# Predicted determinants of nanobody binding at the active-site face of a thioredoxin family protein

The target is a thioredoxin family protein, possibly one domain of a longer chain, and the binder is a nanobody, a single antibody domain of 119 residues. All structures and all changes in affinity described here are computed predictions; none has been measured.

Target sequence: MNVGIVFFGASWCRPCKAAWPLTQRMAEEFGVALDYVDVEYGDNRANDVTAIPTVRAYDEHGDMVAEIRGNVSQGQLDAFFGELS

Starting binder sequence: QVQLVESGGGLVQAGGSLRLSCTASGRTSSIALMAWFRQAPGKEREFLATVRWDGGSTYYMDSVKGRFTISRDKGKNTVYLQMDSLKPEDTAVYYCTAYADGYGAIIYWGQGTQVTVSS

Predicted starting complex, target first:
């Protein structure tokens, strides 16, 4: 499956600052594209995000196939990226 | 926990103006950003504008830029949406949101206020 990862966050969000480098490392390790969306600047994909940080995977059709919402830890990232393999 | 209450909605003629208010209460010290969204019947929710709580910098979607103005009054824990040159297409329920900085970076939503623009 060819997937793209989107990290939803904000520059003022302390949990986002902790989670972003962990997410970057995992995306590099799995060789998948990673995009950062700042909820402050609007994006159609962010309109239903209820907590930040949130990490989502989208398939080549644009359908969401995985999500971590609000609590992005290394353990959750391990499970999230494992689900994509 | 933050509670948000919107007000100022109503019926207005096309070309008219309204000012919406949204007042935050509860644990408001952690609010970093407030925003406005709207949802018209049968449509997906649409992001409109944000204002940073510190510094007051703003951002607008192109669809409302130049017609809508977001502002805030920190002393009253209130964000405003000044809506000018209203069109029938602006008819929707308008929601304010607050983004709190803290554990679980929670996005709080108001109950919404109806704006109806007649032609």
């Amino acid at each position: 499956m060819n997937v793209g990862i989107v990290f939803f966050g904000a520059s003022w969000c302390r949990p986002c600052k902790a989670a972003w480098p962990l997410t970057q490392r995992m995306a590099e390790e799995f060789g998948v594209a990673l995009d950062y969306v700042d909820v402050e600047y609007g994006d159609n994909r962010a309109n239903d995000v209820t907590a930040i940080p949130t990490v989502r995977a989208y398939d080549e059709h644009g359908d969401m196939v995985a999500e971590i919402r609000g609590n992005v830890s290394q353990g959750q990232l391990d499970a999230f990226f494992g689900e994509l393999s | 926990q933050v509670q948000l209450v919107e007000s100022g909605g109503g019926l207005v003629q096309a070309g008219g103006s309204l000012r919406l208010s949204c007042t935050a209460s509860g644990r408001t010290s952690s609010i970093a950003l407030m925003a406005w969204f709207r949802q018209a019947p049968g449509k997906e929710r649409e992001f409109l504008a944000t204002v940073r709580w510190d510094g007051g910098s703003t951002y607008y979607m192109d669809s409302v830029k130049g017609r809508f103005t977001i502002s805030r009054d920190k002393g009253k824990n209130t964000v405003y949406l000044q809506m000018d040159s209203l069109k029938p297409e602006d008819t929707a329920v308008y929601y304010c949101t607050a983004y709190a900085d803290g554990y679980g970076a929670i996005i709080y939503w108001g109950q919404g206020t109806q704006v109806t623009v007649s032609s």

Residues are numbered sequentially along each chain, so the binder numbers do not follow an antibody numbering scheme.

## The target site

The site lies around the Trp-Cys-X-X-Cys motif typical of thioredoxins. Target Ser11, Trp12 and Cys13 sit in a loop, and Arg14 and Pro15 begin the helix that follows. A second loop supplies Val39, Glu40, Tyr41 and Gly42, with Asn47 on a nearby helix. A third runs from Val49 to Pro53, and Gly70 lies on a further loop. The surface is mixed: an exposed aromatic ring at Trp12, small nonpolar patches, and a negative charge at Glu40.

The binder can meet this surface with its three variable loops, CDR1, CDR2 and CDR3, and with framework residues beside them. The starting design has no confidently predicted pose, so its contacts cannot be described.

## The CDR3 loop

Trial 1 makes the edit Asp101Phe in CDR3, replacing a small, negatively charged side chain with a large aromatic one. What Asp101 touches in the starting design is unknown. Predicted affinity decreases, and the starting design remains the best design so far. The variant also lacks a reliable modelled pose, so the contacts offer no explanation.

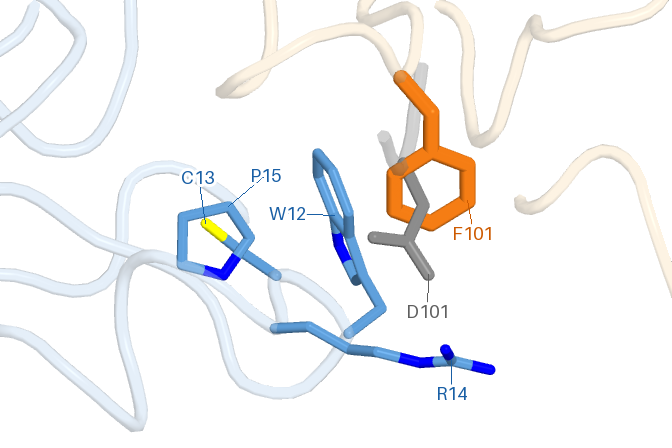
Close-up of Asp101Phe near target Trp12, Cys13, Arg14 and Pro15, with the old side chain in gray, the new one in orange and the target's residues in blue. The close-ups each come from a single predicted structure, whose polar contacts are dashed; the discussion ignores those that don't recur across predictions.

Trial 2 returns to the starting design and makes the edit Ala105Val, also in CDR3. The contacts of Ala105 are likewise unknown. Here predicted affinity increases by a large margin, and the edit is carried forward. The complex now has a confident pose, in which Val105 lies against target Trp12, Cys13 and Ile52, while its backbone hydrogen-bonds with the backbone of Ile52. Valine's larger nonpolar side chain probably suits this largely nonpolar pocket better than alanine's single methyl group.

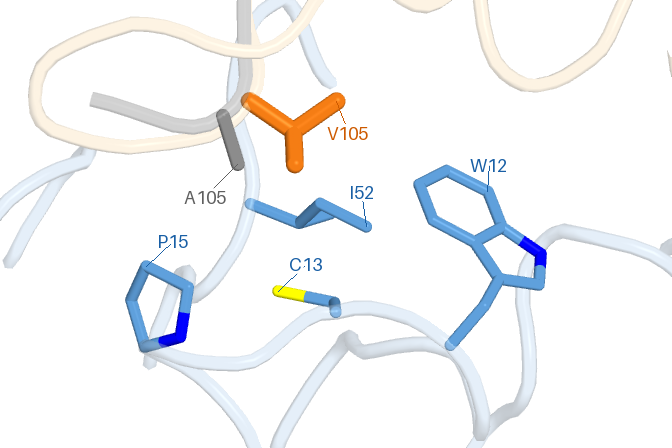
Close-up of Ala105Val beside target Trp12, Cys13, Pro15 and Ile52.

## CDR1 and CDR2 beside Trp12 and Tyr41

Trial 3 combines two edits, Ala32Pro/Tyr59Met. In the best design so far, Ala32 of CDR1 rests on target Trp12, and Tyr59 of CDR2 lies against target Tyr41. The pair brings a large decrease in predicted affinity, and neither edit is kept. The confident pose disappears, so no new contacts can be assigned. Losing the aromatic ring of Tyr59 may contribute, but the trial does not separate the two edits.

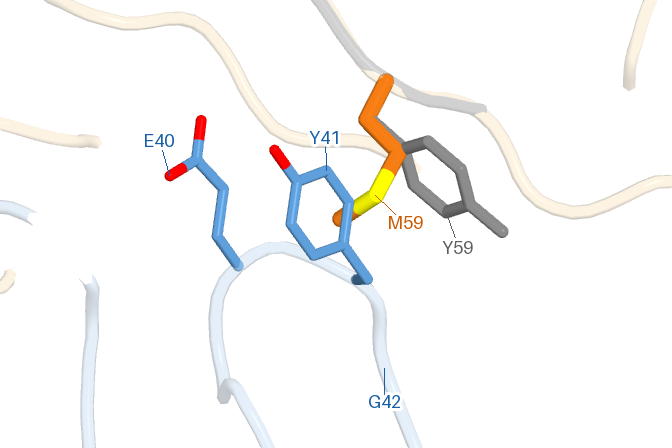
Close-up of Tyr59Met, with the variant laid onto the earlier design's pose, near target Glu40, Tyr41 and Gly42.

## CDR3 again, at position 101

Trial 4 makes the edit Asp101Arg. With a confident pose now available, Asp101 is seen to make no steady contact with the target. Predicted affinity increases, and Arg101 joins Val105 in the best design so far. The new side chain only grazes target Trp12. Arginine is longer than aspartate and carries the opposite charge, but so slight a contact does not clearly account for the gain.

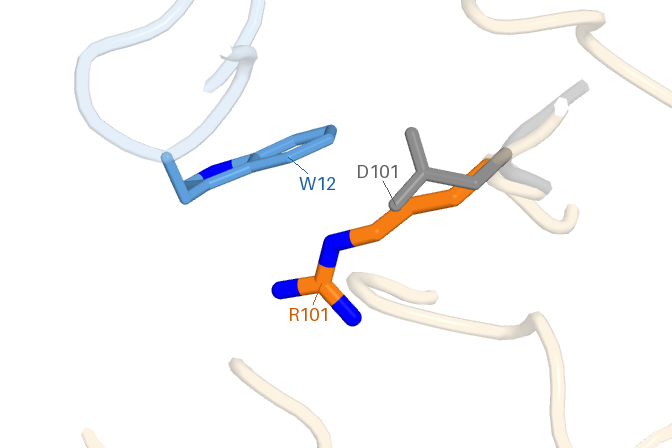
Close-up of Asp101Arg near target Trp12.

## CDR2 facing Glu40

Trial 5 makes the edit Thr50Lys in CDR2. The side chain of Thr50 hydrogen-bonds to the backbone of target Glu40 and also packs against that residue. Predicted affinity falls sharply, and threonine stays. Lys50 does form a salt bridge with Glu40, but the whole binder shifts in the modelled pose. Ala32 loses Trp12, Leu33 loses Glu40, and framework Phe37 moves from Asn47 to Glu40. Framework Glu44 and Phe47 pick up Gly42 and Glu40. One new charge pair apparently does not make up for the rearrangement.

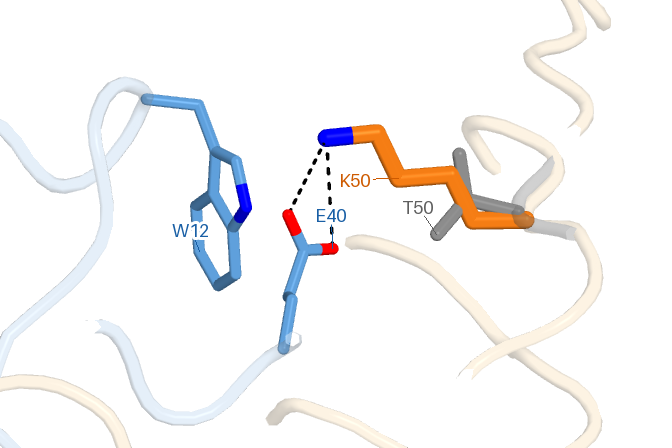
Close-up of Thr50Lys, with the old binder laid onto the new pose, near target Trp12 and Glu40.

Trial 6 makes the edit Arg52Gln, also in CDR2. Arg52 forms a salt bridge with target Glu40, packs against it, and hydrogen-bonds to target Ser11. The result is a decrease in predicted affinity, so Arg52 is retained. Gln52 still packs against Glu40 and hydrogen-bonds to it, but the contact with Ser11 is gone. Glutamine is uncharged and cannot form the salt bridge, which is the likely reason for the loss.

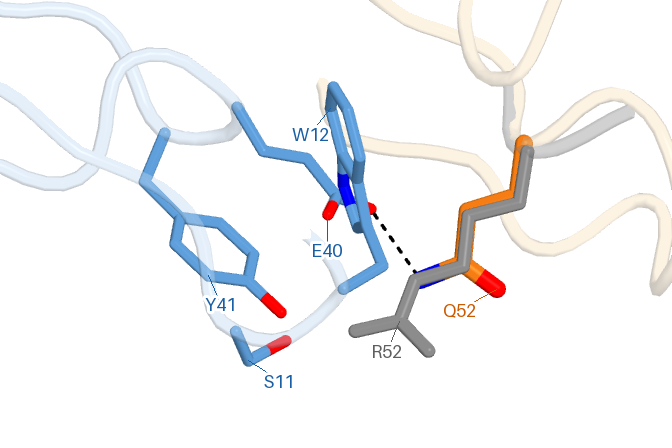
Close-up of Arg52Gln near target Ser11, Trp12, Glu40 and Tyr41.

## CDR2 and CDR3 changed together

Trial 7 combines Tyr59Ile/Tyr103Ser. Tyr59 packs against target Tyr41, while Tyr103 in CDR3 lightly touches target Pro15 and Asn71. Predicted affinity decreases greatly, and both tyrosines remain in the best design so far. Ile59 finds no steady partner, and Ser103 makes only light contact with Gly70 and Asn71. The pose shifts as well, costing Ala32 its place on Trp12 and Leu33 its place on Glu40. Loss of the aromatic contact with Tyr41 is a plausible cause, though the two edits cannot be judged apart.

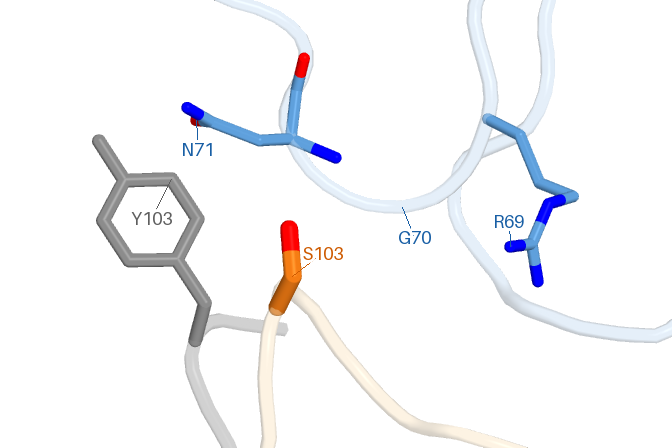
Close-up of Tyr103Ser, with the old binder laid onto the new pose, near target Arg69, Gly70 and Asn71.

Trial 8 combines Thr50Arg/Tyr103Glu. As before, Thr50 packs on target Glu40 and hydrogen-bonds to its backbone, and Tyr103 has only a light touch on Pro15 and Asn71. This time predicted affinity increases, and both edits enter the best design so far. Arg50 keeps threonine's contacts with Glu40 and adds a salt bridge to it and a hydrogen bond to Tyr41. Glu103 touches the same two residues as lightly as tyrosine did. Elsewhere, framework Met61 gains Gly42, while Arg52 loses its hydrogen bond to Ser11 and its packing on Glu40, and Phe47 loses Tyr41. The added charge pairing at position 50 probably helps, but the share due to Glu103 is unknown.

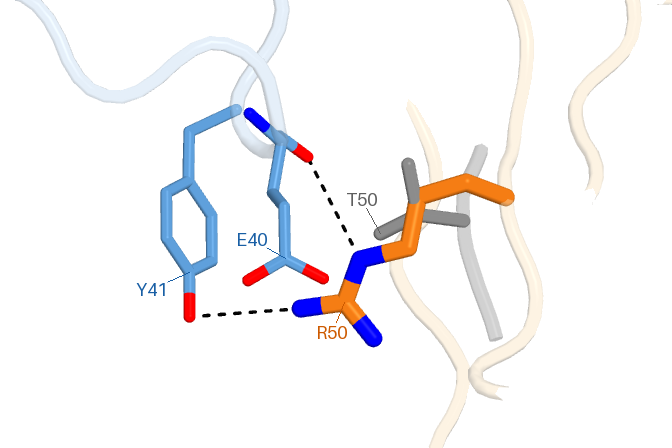
Close-up of Thr50Arg near target Glu40 and Tyr41.

Trial 9 combines Tyr59Gly/Tyr99Trp. Tyr59 packs on target Tyr41, and Tyr99 of CDR3 packs on target Trp12 and Val39. A large decrease in predicted affinity follows, and both edits are dropped. Trp99 keeps both of tyrosine's contacts and adds Ile52, whereas Gly59 has no steady contact. The pose also shifts, with losses at Ala32, Leu33 and Phe37 and new contacts from Glu44 to the loop around Gly42. Glycine has no side chain to lay against Tyr41, which may matter here, but the effect of Trp99 alone remains untested.

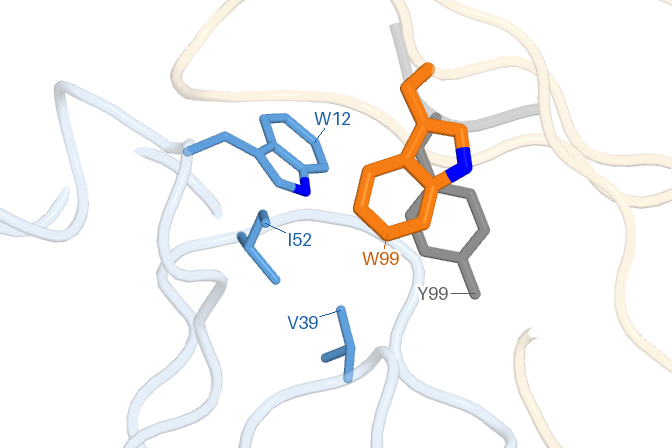
Close-up of Tyr99Trp near target Trp12, Val39 and Ile52.

Trial 10 combines Gly55Asp/Gly104Pro. Gly55, in CDR2, has no steady target contact, and Gly104, in CDR3, lightly touches target Pro15, Ile52 and Gly70. Predicted affinity increases, and the best design so far takes on both edits. Asp55 still makes no steady contact, while Pro104 packs on Ala51 and Gly70. Nearby, Glu103 now packs on Pro15, and Arg52 gains a hydrogen bond to Tyr41. The nonpolar bulk of proline offers a likely reason, although the pair was not split and Asp55 may also play a part.

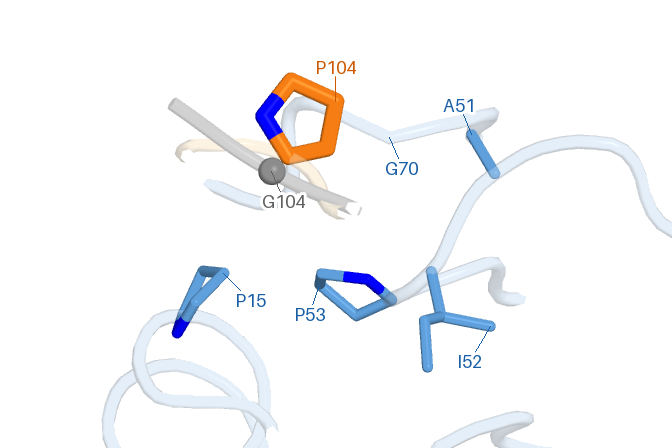
Close-up of Gly104Pro near target Pro15, Ala51, Ile52, Pro53 and Gly70.

## The far end of CDR3

Trial 11 makes the edit Ile107Val. Ile107 packs on target Val49 and Thr50, and its backbone hydrogen-bonds with the backbone of Thr50. Predicted affinity is essentially unchanged, and isoleucine stays in the best design so far. Val107 keeps the backbone hydrogen bonding and the packing on Thr50 but no longer reaches Val49. Both side chains are nonpolar and similar in shape, so the smaller one probably serves almost as well.

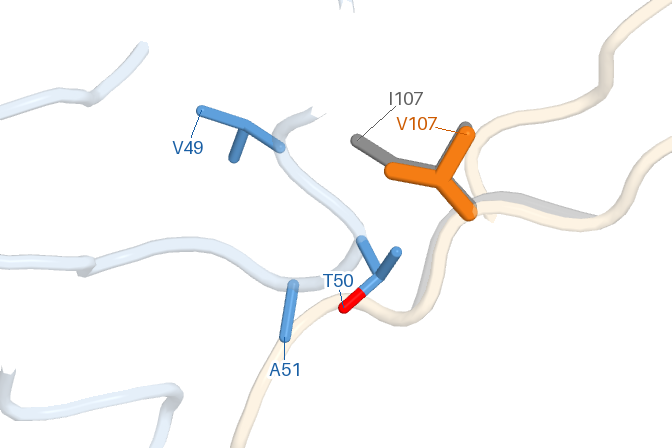
Close-up of Ile107Val near target Val49, Thr50 and Ala51.

## CDR2 and the Glu40–Tyr41 pair

Trial 12 combines Arg50Thr/Glu103Tyr, which restores the residues that stood at these positions before trial 8. Arg50 packs on target Glu40, forms a salt bridge with it, and hydrogen-bonds to its backbone and to Tyr41; Glu103 packs on Pro15. Predicted affinity decreases, leaving Arg50 and Glu103 in place. Thr50 retains the packing and the backbone hydrogen bond at Glu40 but not the salt bridge or the link to Tyr41. Tyr103 still packs on Pro15. The missing charge at position 50 is the clearest change, yet the reversal of both edits together does not isolate it.

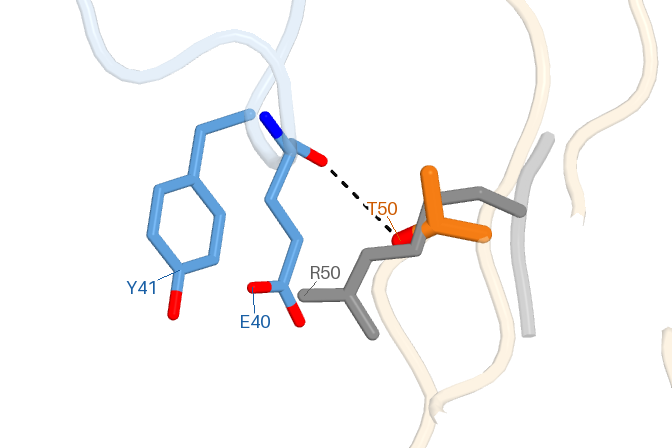
Close-up of Arg50Thr near target Glu40 and Tyr41.

Trial 13 makes the edit Arg50Phe alone, at the same arginine with its four interactions around Glu40 and Tyr41. Predicted affinity drops by a large amount, and Arg50 is kept. Phe50 packs on both Glu40 and Tyr41, but its salt bridge and hydrogen bonds are gone. Phe37 also loses Asn47. An uncharged aromatic ring cannot replace arginine's pairing with the negative Glu40, which fits the result.

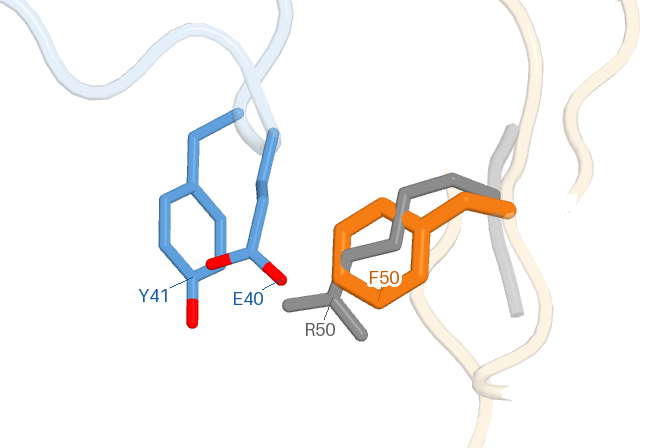
Close-up of Arg50Phe near target Glu40 and Tyr41.

Trial 14 combines Arg50Lys/Tyr59Phe. Arg50 makes the contacts just described, and Tyr59 packs on target Tyr41. The outcome is again a large decrease in predicted affinity, and neither edit is adopted. Lys50 keeps the salt bridge and packing with Glu40 but loses both hydrogen bonds, to the Glu40 backbone and to Tyr41. Phe59 still packs on Tyr41, and Arg52 loses its own hydrogen bond there. The lost hydrogen bonding suggests that positive charge alone is not enough at position 50, although the change at Tyr59 may contribute.

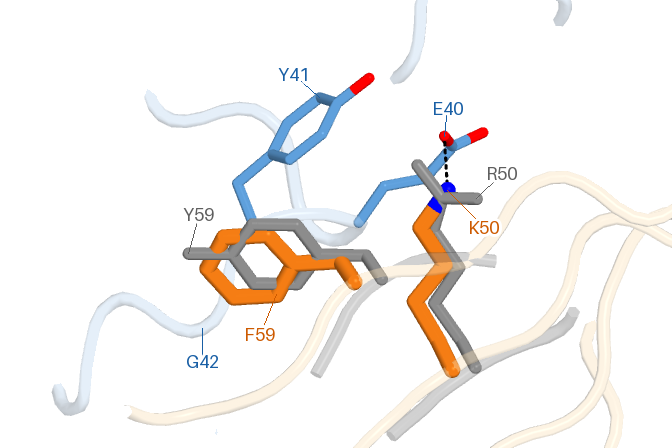
Close-up of Arg50Lys/Tyr59Phe near target Glu40, Tyr41 and Gly42.

## CDR1 between Trp12 and Glu40

Trial 15 makes the edit Leu33Pro in CDR1. Leu33 packs on both target Trp12 and target Glu40. Predicted affinity decreases strongly, and leucine remains. Pro33 stays on Trp12 but loses Glu40. In CDR2, Arg50 loses its hydrogen bond to the Glu40 backbone, and Arg52 loses the one to Tyr41. Proline's shorter, more rigid side chain probably fills this spot less well.

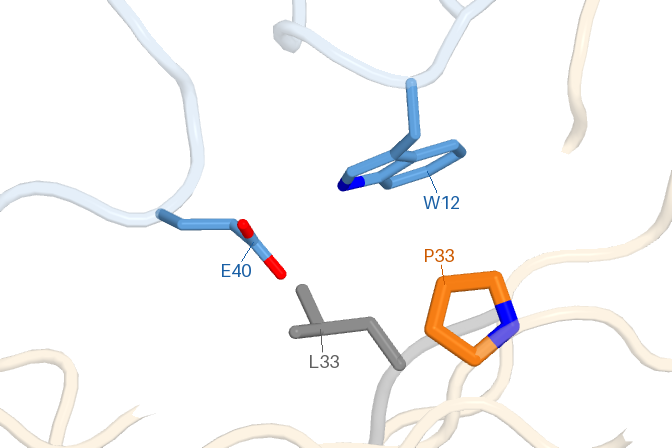
Close-up of Leu33Pro near target Trp12 and Glu40.

Trial 16 makes the edit Leu33Ala at the same position, where leucine bridges Trp12 and Glu40. Predicted affinity again shows a large decrease, and the best design so far is unchanged. Ala33 has no steady target contact, and the pose shifts: Ala32 leaves Trp12, and Phe37 and Arg45 lose Asn47. Alanine is likely too small to hold the nonpolar contact that leucine provides.

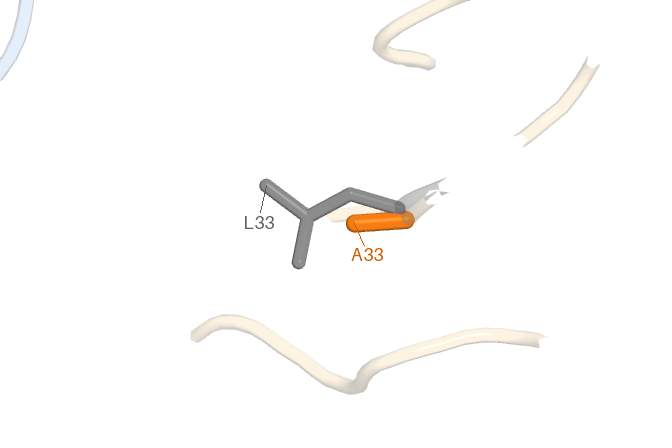
Close-up of Leu33Ala, with the old binder laid onto the new pose and no target residue close enough to be drawn.

## The best design overall

The best design overall is the one reached in trial 10. It differs from the start by Thr50Arg, Gly55Asp, Asp101Arg, Tyr103Glu, Gly104Pro and Ala105Val, and its predicted affinity is far higher than that of the starting design.

Final binder sequence: QVQLVESGGGLVQAGGSLRLSCTASGRTSSIALMAWFRQAPGKEREFLARVRWDDGSTYYMDSVKGRFTISRDKGKNTVYLQMDSLKPEDTAVYYCTAYARGEPVIIYWGQGTQVTVSS

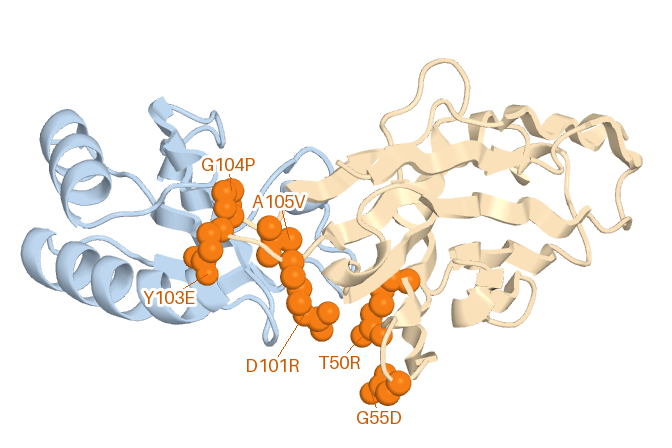
The whole final complex, with the target in pale blue, the binder in pale orange and the side chains that differ from the start as orange spheres.

## What this target wants from a binder

The predictions favor a nonpolar center flanked by positive charge. In CDR3, a valine at position 105 suits the pocket formed by target Trp12, Cys13 and Ile52, and its arrival gives the largest single gain. Position 107 needs a nonpolar side chain against Thr50, with isoleucine and valine nearly equivalent. In CDR1, leucine at position 33 is favored against Trp12 and Glu40; both alanine and proline cost a great deal there.

In CDR2, target Glu40 and Tyr41 favor arginine at position 50, where charge and hydrogen bonding come together. Threonine is tolerable but appears weaker, phenylalanine is poor, and lysine does badly both alone and beside a second edit. Arginine at position 52 is favored over glutamine. Tyrosine at position 59 is best left alone: methionine, isoleucine, glycine and phenylalanine all appear in losing trials, though each came with another edit.

Some advice is less certain. Arginine at position 101 helps although its contact is slight, while phenylalanine there did worse in the starting design, before a confident pose existed. Proline at 104 and aspartate at 55 are favored as a pair, and glutamate at 103 is supported only in company with Arg50. The main things to avoid are shrinking Leu33, removing the positive charge at positions 50 or 52, and assuming that one added contact will offset a shift of the whole binder.